# Questions at the interface of a minibinder and a clover B3 domain

An aspartate stands at the centre of this site, on a helix that also carries a lysine and two valines, with the edge of a strand close by. The target is a TF-B3 domain-containing protein from Trifolium subterraneum, and the design is a 92-residue minibinder. All structures and binding outcomes here are computational estimates, and none has been measured.

Target sequence: MGSPTQTFSLRMQGGFMTGYIENQTLQKDFATYVRRSGYKSLRLFGRQGTEVICSVLIRNYPKKHATKIGEGWKDFIVVNLYAAGDILNFKFVNKEQSNVMRVYKV

Starting binder: DAIEAQLARLSEEDRGHLLVLLRFLRRRYRRARREGRSREELRREIRAMLARGGGLSEETNVVQTPEQPERFRALSREFVRLFFEEVRRAEQ

Modelled complex:
């Protein structure tokens, strides 16, 4: 009997006036899971099936343990034609020690 | 213009990939201008990257797979050509 796969939802953040998005802030349970797992990067697969490697940014100022998807995020949203305001579900594709996630738009 | 017209005729899949390439080309062109490098030097560098398997993947966060084969490479080469032609004309 296999363990449940971890799945997280988030709403994409947008840039004012331009729609420009550089980083995506993770909500608390998603952020906590990524920090606890120790991932330095996430390998994202969206609708196109193309892998995009995104960095994980962890900051302790001004907010302790603020966690974001950093470098690579913009390429990910561009290649998959996602937009600010979209709600995305992130699902880890392996239940053990894997930074690979499938992402789909709700 | 030519780049926009070509993008409009592509599938959503190809358009997404080529938009990433365009972001990369613009970023590298801006860097080359700041460093005083010529268009010709940059164009040669980009073509060499595209000729190497995985070369462009080392410069963007998008990983090309073997399943994205000759069509994407051909489109990428055409878009690089169109990009540098538009840049050349804009500088005149």
């Amino acid at each position: 009997m296999g363990s449940p796969t971890q799945t997280f939802s988030l709403r994409m953040q947008g840039g004012f006036m331009t729609g420009y998005i550089e980083n995506q802030t993770l909500q608390k349970d998603f952020a906590t899971y990524v920090r606890r797992s120790g991932y330095k990067s996430l390998r994202l697969f969206g609708r196109q099936g193309t892998e995009v490697i995104c960095s994980v940014l962890i900051r302790n100022y001004p907010k302790k343990h603020a966690t974001k998807i950093g470098e690579g995020w913009k390429d990910f949203i561009v290649v998959n034609l996602y937009a600010a305001g979209d709600i995305l579900n992130f699902k880890f594709v392996n239940k053990e020690q894997s930074n690979v996630m499938r992402v789909y738009k709700v | 213009d030519a780049i926009e017209a070509q993008l409009a005729r592509l599938s959503e899949e190809d358009r997404g990939h080529l938009l990433v390439l365009l972001r990369f080309l613009r970023r590298r062109y801006r860097r080359a201008r700041r460093e005083g490098r010529s268009r010709e030097e940059l164009r040669r560098e980009i073509r060499a990257m595209l000729a190497r398997g995985g070369g462009l993947s080392e410069e963007t966060n998008v990983v090309q797979t073997p399943e994205q084969p000759e069509r994407f490479r051909a489109l990428s080469r055409e878009f690089v050509r169109l990009f540098f032609e538009e840049v050349r004309r804009a500088e005149q």

That aspartate is target Asp75. The binder's second helix lies against it and its neighbours Lys74, Val78 and Val79, while a binder loop pairs backbone to backbone with target Glu51 and Ile53. Each variant changes the parent, meaning the best binder so far.

## The second helix and its surroundings

Would the V20S+R23A+T60K+Q68M variant outcompete the starting design for the target?

Result: No, it is predicted to lose. Serine replaces the valine resting on target Val78 and Val79, and alanine cannot reproduce binder Arg23's salt bridge to target Asp75. The other two positions only graze the target. The variant cannot be placed reliably, so blaming lost helix contacts is an inference.

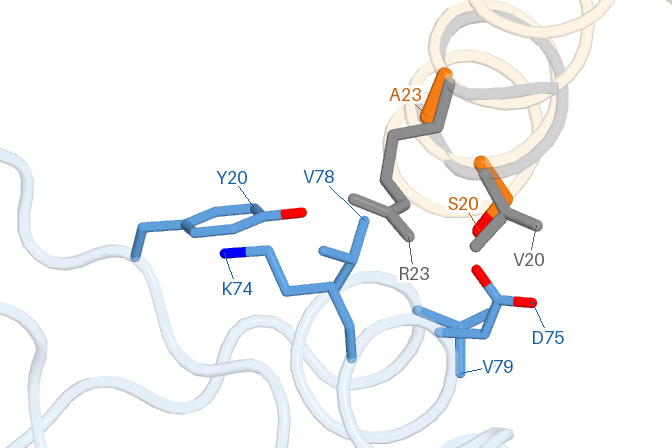
V20S+R23A laid onto the parent's pose near target Asp75, Val78 and Val79, with old side chains gray, new ones orange and target residues blue. In every panel, a dashed line is a polar contact in that particular model; the text counts only contacts that most of the models share.

Tighter or looser binding after E12D+F24H+N61R+Q64P?

Result: Tighter, by prediction, and this becomes the parent. On the binder's helix, Asp12 gains a salt bridge to target Arg47, and His24 hydrogen-bonds to target Asp75, which phenylalanine's side chain cannot do. In the binder's loop, Arg61 keeps the backbone pairing with target Ile53 and adds a salt bridge to target Glu71, while Pro64 makes no lasting contact. The new polar pairings may help, but no single change can be credited.

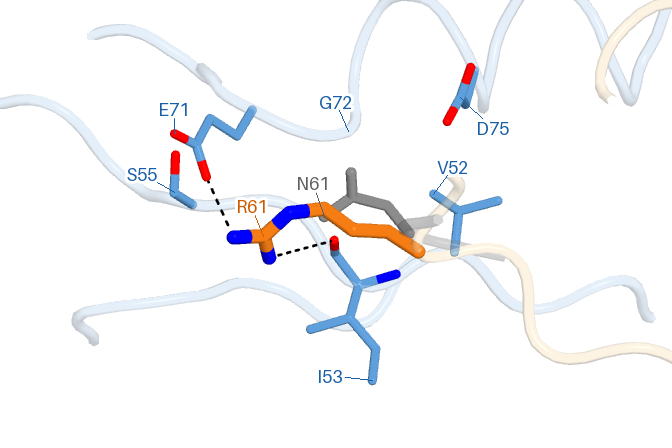
N61R beside target Ile53, Glu71 and Asp75.

Does G16V+V20L+R61N favour or disfavour binding?

Result: It strongly disfavours predicted binding, leaving no dependable pose. Binder Gly16 and Val20 face target Val78 and Val79, so enlarging both may crowd the helices apart. Asparagine also lacks the charge that paired with target Glu71.

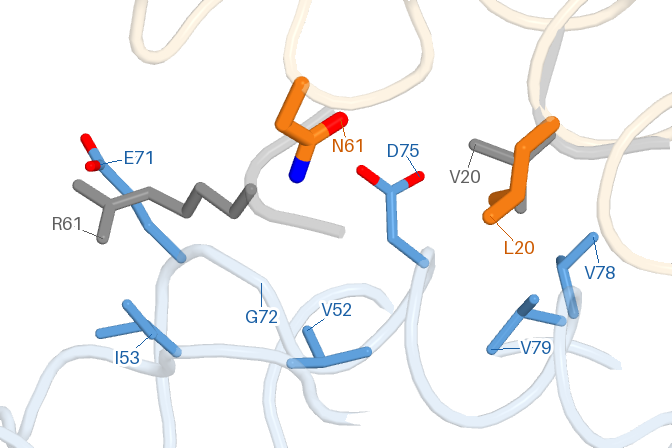
R61N+V20L on the parent's pose, near target Glu71, Val78 and Val79.

Is binding preserved in the R23Y variant?

Result: Preserved and improved in the model, so Tyr23 is carried forward. Binder Arg23 formed salt bridges with target Glu22 and Asp75 while lying against the like-charged Lys74. Tyrosine still rests on that lysine and hydrogen-bonds to target Glu22. The salt bridges appear dispensable, and the ring may simply fit this spot better than arginine does.

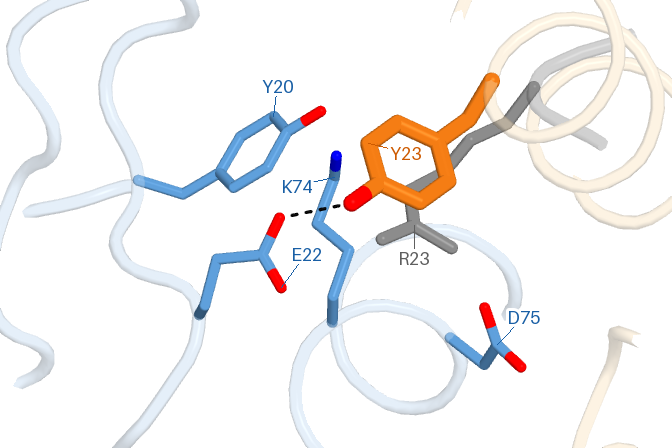
R23Y among target Glu22, Lys74 and Asp75.

Would the E13L+H17L+V20A variant outcompete the parent?

Result: No, it is expected to lose. Binder Leu13 settles against target Gln48, and Leu17 keeps histidine's contact with target Val79. Binder Ala20, however, only brushes target Asp75 and Val78, whereas valine sat firmly against both and Val79. That lost packing is the likeliest cost.

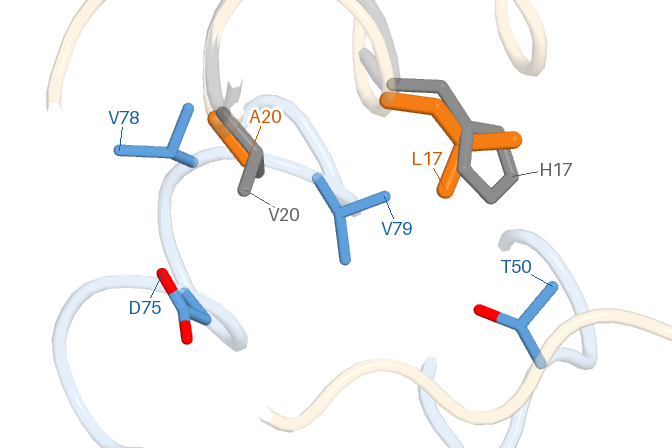
V20A+H17L facing target Asp75, Val78 and Val79.

Tighter or looser binding after H17F+Y23D+T60E+R61Y?

Result: Much looser, the prediction says, with no trustworthy placement. Binder Asp23 and Glu60 would bring negative charge near target Glu22 and Asp75, while Tyr61 gives up the salt bridge to target Glu71. Repulsion is plausible, though the larger ring facing target Val79 could also matter.

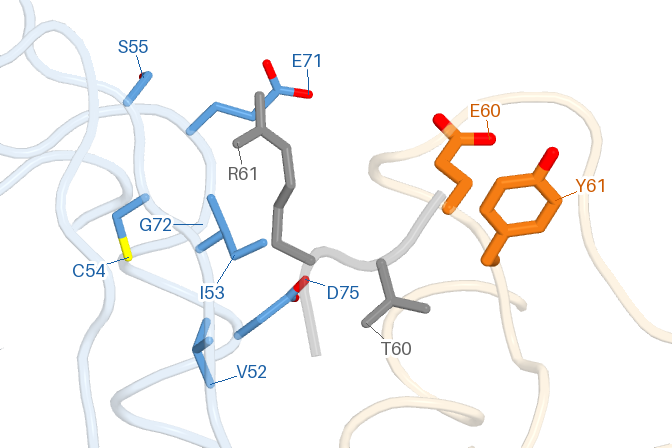
R61Y+T60E on the parent's pose, near target Ile53, Glu71 and Asp75.

Does D12E+H17L+L19A+R28K favour or disfavour binding?

Result: It disfavours modelled binding. Binder Glu12 trades contacts with target Gln48 and Leu81 for a salt bridge to Arg47. Binder Leu17 still meets target Val79, and positions 19 and 28 remain marginal or out of contact. Elsewhere, binder Glu13 engages target Gln48 while Val20 slips off target Asp75. These mixed shifts do not clearly explain the loss.

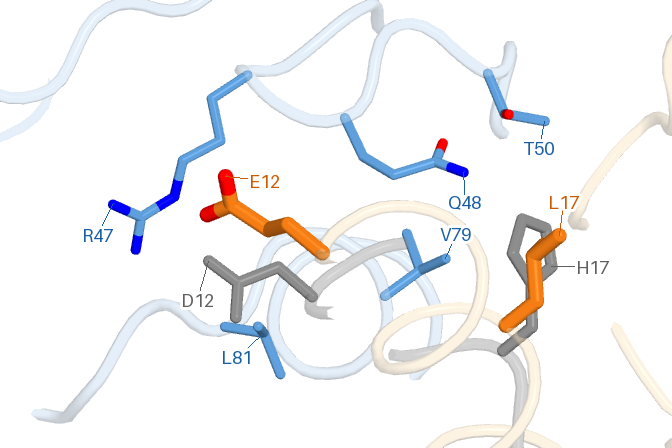
D12E+H17L with target Arg47, Gln48, Val79 and Leu81.

## The loop along the target's strand

Is binding preserved in the H24Y+R61Q+V63A variant?

Result: No, predicted binding is greatly reduced, and the pose is uncertain. The changes remove the histidine bonded to target Asp75, the arginine paired with target Glu71 and the valine lying on target Glu51 and Ile53. Any of these losses could contribute.

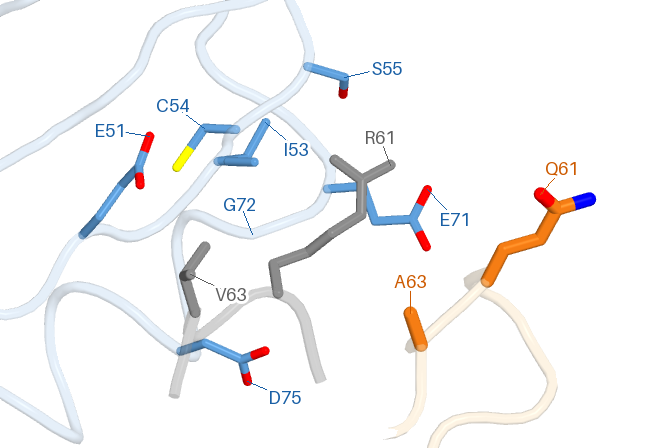
R61Q+V63A on the parent's pose, along target Glu51, Ile53 and Glu71.

Would the V63Q variant outcompete the parent?

Result: No, it is predicted to lose heavily. Binder Val63 pairs its backbone with target Glu51 and rests against Glu51 and Ile53. This change alone leaves no credible complex. Valine is compact, nonpolar and suited to an extended backbone, so it probably supports the pairing better than a long, polar glutamine.

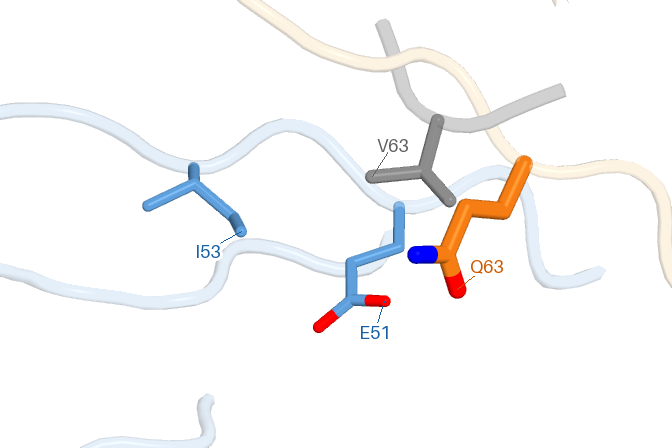
V63Q beside target Glu51 and Ile53.

Tighter or looser binding after E13N+G16I+H17L+T60Y?

Result: Far looser, as computed, with no settled arrangement. Binder Gly16 skims target Val78, Val79 and Leu81, and binder Thr60 skims target Asp75, so bulky replacements may not fit. The changes facing target Gln48 and Val79, at binder positions 13 and 17, cannot be judged separately.

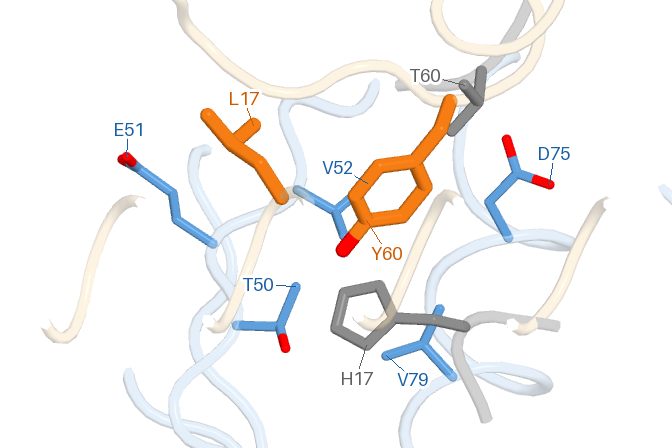
T60Y+H17L near target Thr50, Asp75 and Val79.

Does G16L+T60Y+V63H+T65Q favour or disfavour binding?

Result: It is predicted to disfavour binding sharply. Binder positions 16 and 60 again gain bulk, and histidine displaces the valine on the target's strand. Binder Thr65 had only a glancing contact with target Thr50. Crowding and lost packing are reasonable guesses, with no reliable structure to check them against.

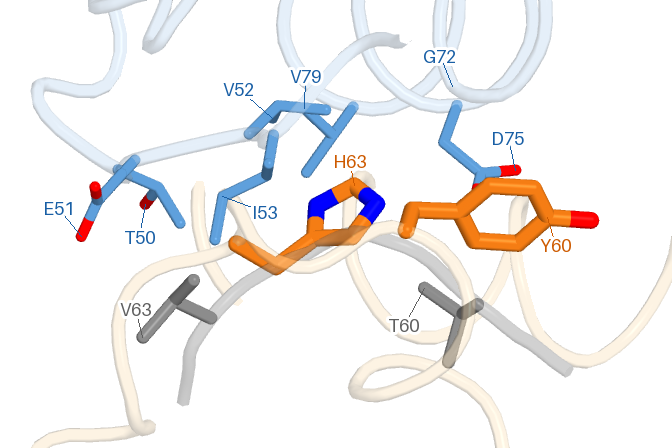
V63H+T60Y on the parent's pose, near target Glu51, Ile53 and Asp75.

## The rim and the supporting helices

Is binding preserved in the H17L+T60S+E86R variant?

Result: Preserved and improved, by prediction, making this the parent. Binder Leu17 meets target Val79 as histidine did, Ser60 stays at the fringe of target Asp75, and Arg86 on the binder's fourth helix has no steady partner. Leucine is a natural match for valine, but it also appeared in losing variants, and these contacts do not explain the gain.

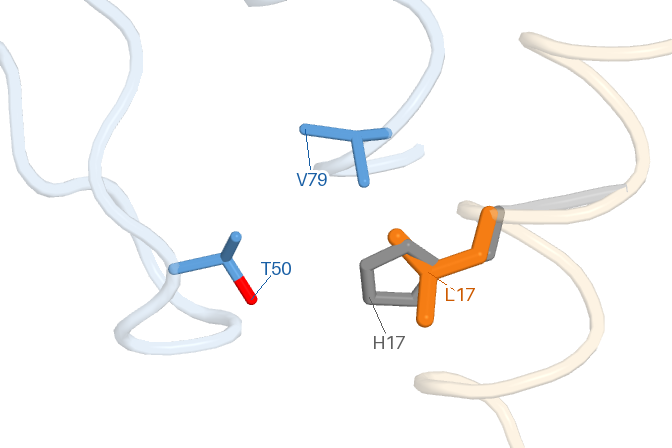
H17L beside target Thr50 and Val79.

Would the L75I variant outcompete the parent?

Result: Plausibly not; they look evenly matched in the model, and the parent stays. This conservative swap on the binder's fourth helix makes no lasting target contact before or after.

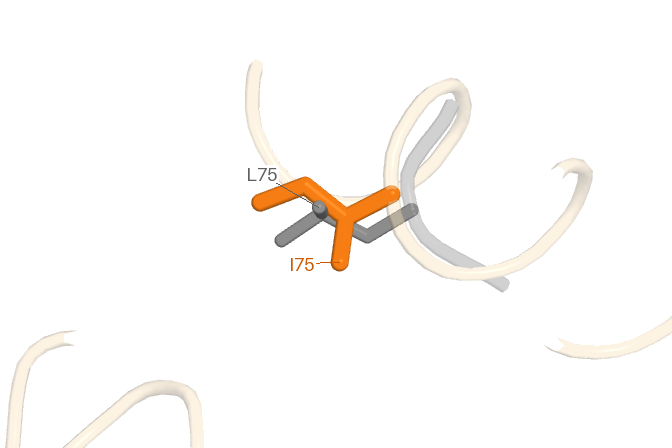
L75I, with no target residue close enough to draw.

Tighter or looser binding after L17A+E59Y+R61S+R86E?

Result: Neither, really, as predicted binding is similar, and the parent is kept. Binder Ser61 loses the salt bridge to target Glu71 but retains backbone hydrogen bonds to target Ile53 and Asp75. Binder Ala17 and Val62 ease away from target Val79, while the new Tyr59 and Glu86 stay clear. The backbone at position 61 may matter more than its side chain.

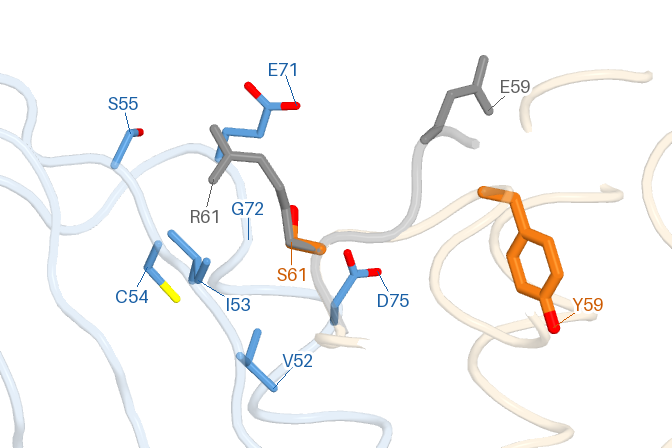
R61S+E59Y near target Ile53, Glu71 and Asp75.

Does R9Q+R73A+L75I favour or disfavour binding?

Result: It does neither in the calculation and is not carried forward. These positions on the binder's first and fourth helices have no persistent target contact in either design, which probably accounts for the tolerance.

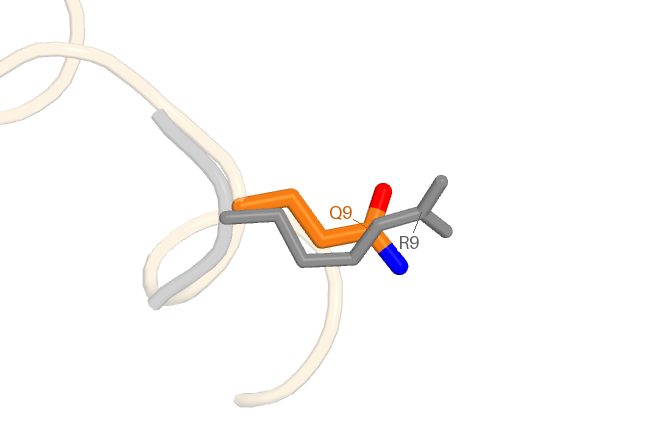
R9Q, with no target residue near enough to show.

## Around the target's helix

Is binding preserved in the V20D variant?

Result: No, expected binding falls steeply, and no convincing pose emerges. Binder Val20 nestles against target Asp75, Val78 and Val79. Aspartate would probably bury a charge against the valines, right beside another acid.

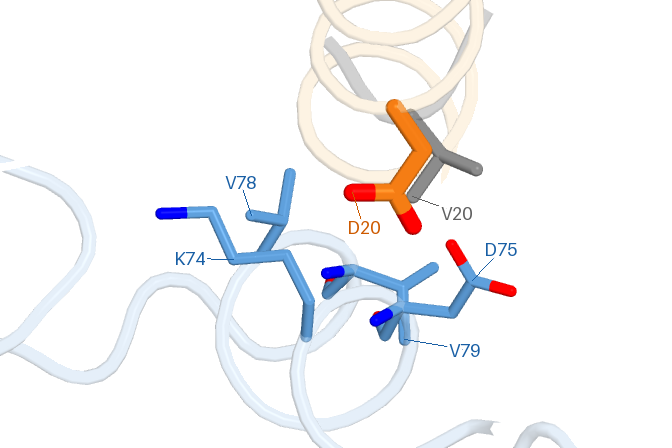
V20D on the parent's pose, facing target Asp75, Val78 and Val79.

Would the Y23W+E59Y+V62M variant outcompete the parent?

Result: No, it is predicted to trail far behind, its placement unresolved. Tryptophan lacks the hydroxyl that suits target Glu22, and methionine lengthens the side chain touching target Val79. Since E59Y was tolerated in another combination, these two are the likelier causes, though neither is isolated.

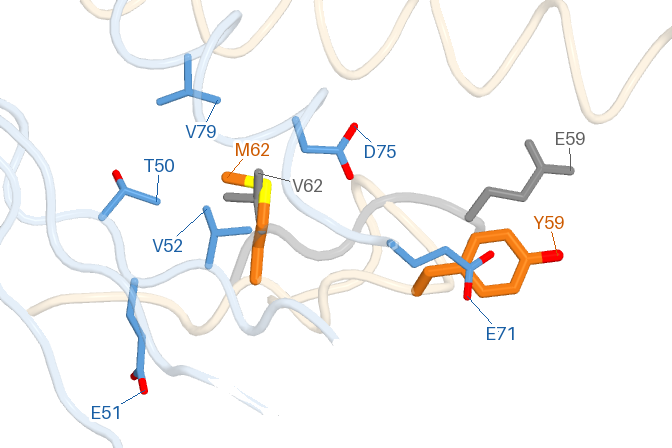
V62M+E59Y near target Val52, Asp75 and Val79.

Tighter or looser binding after Y23K?

Result: Neither, really, in the prediction, so Tyr23 stays. Lysine still lies against target Lys74 and exchanges the hydrogen bond to target Glu22 for a salt bridge to Asp75. Positive charge alone therefore seems not to have been arginine's drawback here.

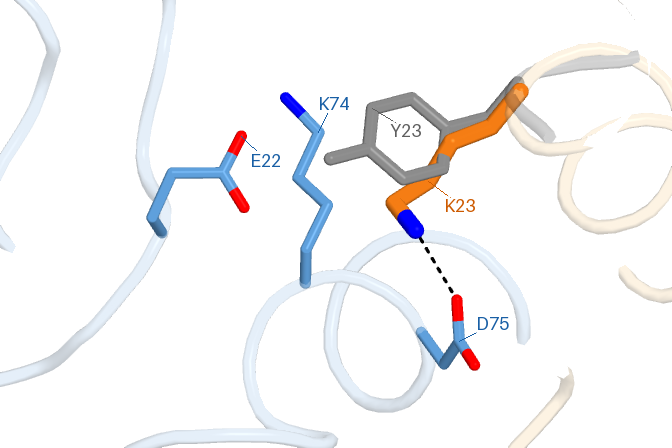
Y23K among target Glu22, Lys74 and Asp75.

## The whole interface

The best design carries E12D+H17L+R23Y+F24H+T60S+N61R+Q64P+E86R and is predicted to bind far better than the starting one.

Final binder: DAIEAQLARLSDEDRGLLLVLLYHLRRRYRRARREGRSREELRREIRAMLARGGGLSEESRVVPTPEQPERFRALSREFVRLFFERVRRAEQ

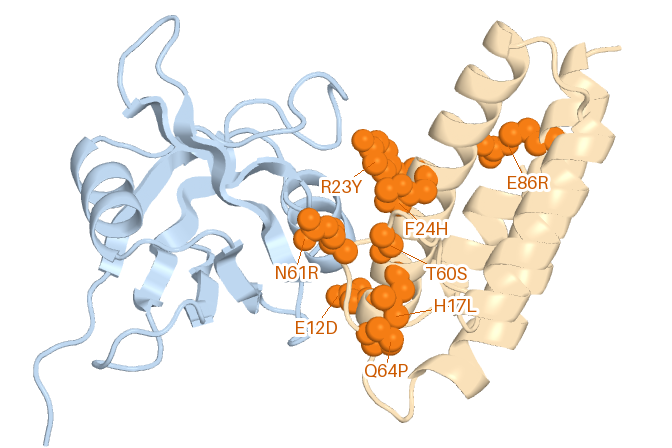
The final complex, with the target pale blue, the binder pale orange and side chains changed from the start as orange spheres.

What does this target want from a binder?

The predictions favour two compact, nonpolar anchors: binder Val20 against target Val78 and Val79, and binder Val63 against target Glu51 and Ile53. They also favour keeping the loop's backbone paired with that strand through positions 61 and 63. Binder Arg61 adds a salt bridge to target Glu71, though serine is tolerated in one combination.

At binder position 23, tyrosine or lysine can lie along target Lys74 and reach a nearby acid. Binder His24 bonds to target Asp75, Leu17 and Val62 cover target Val79, and Asp12 rests on target Leu81, but none of these is tested alone.

The clearest things to avoid are aspartate at binder position 20 and glutamine at 63. Combined changes also suggest caution about resizing either anchor, adding bulk at 16, 60 or 62, and placing acids near target Glu22 and Asp75.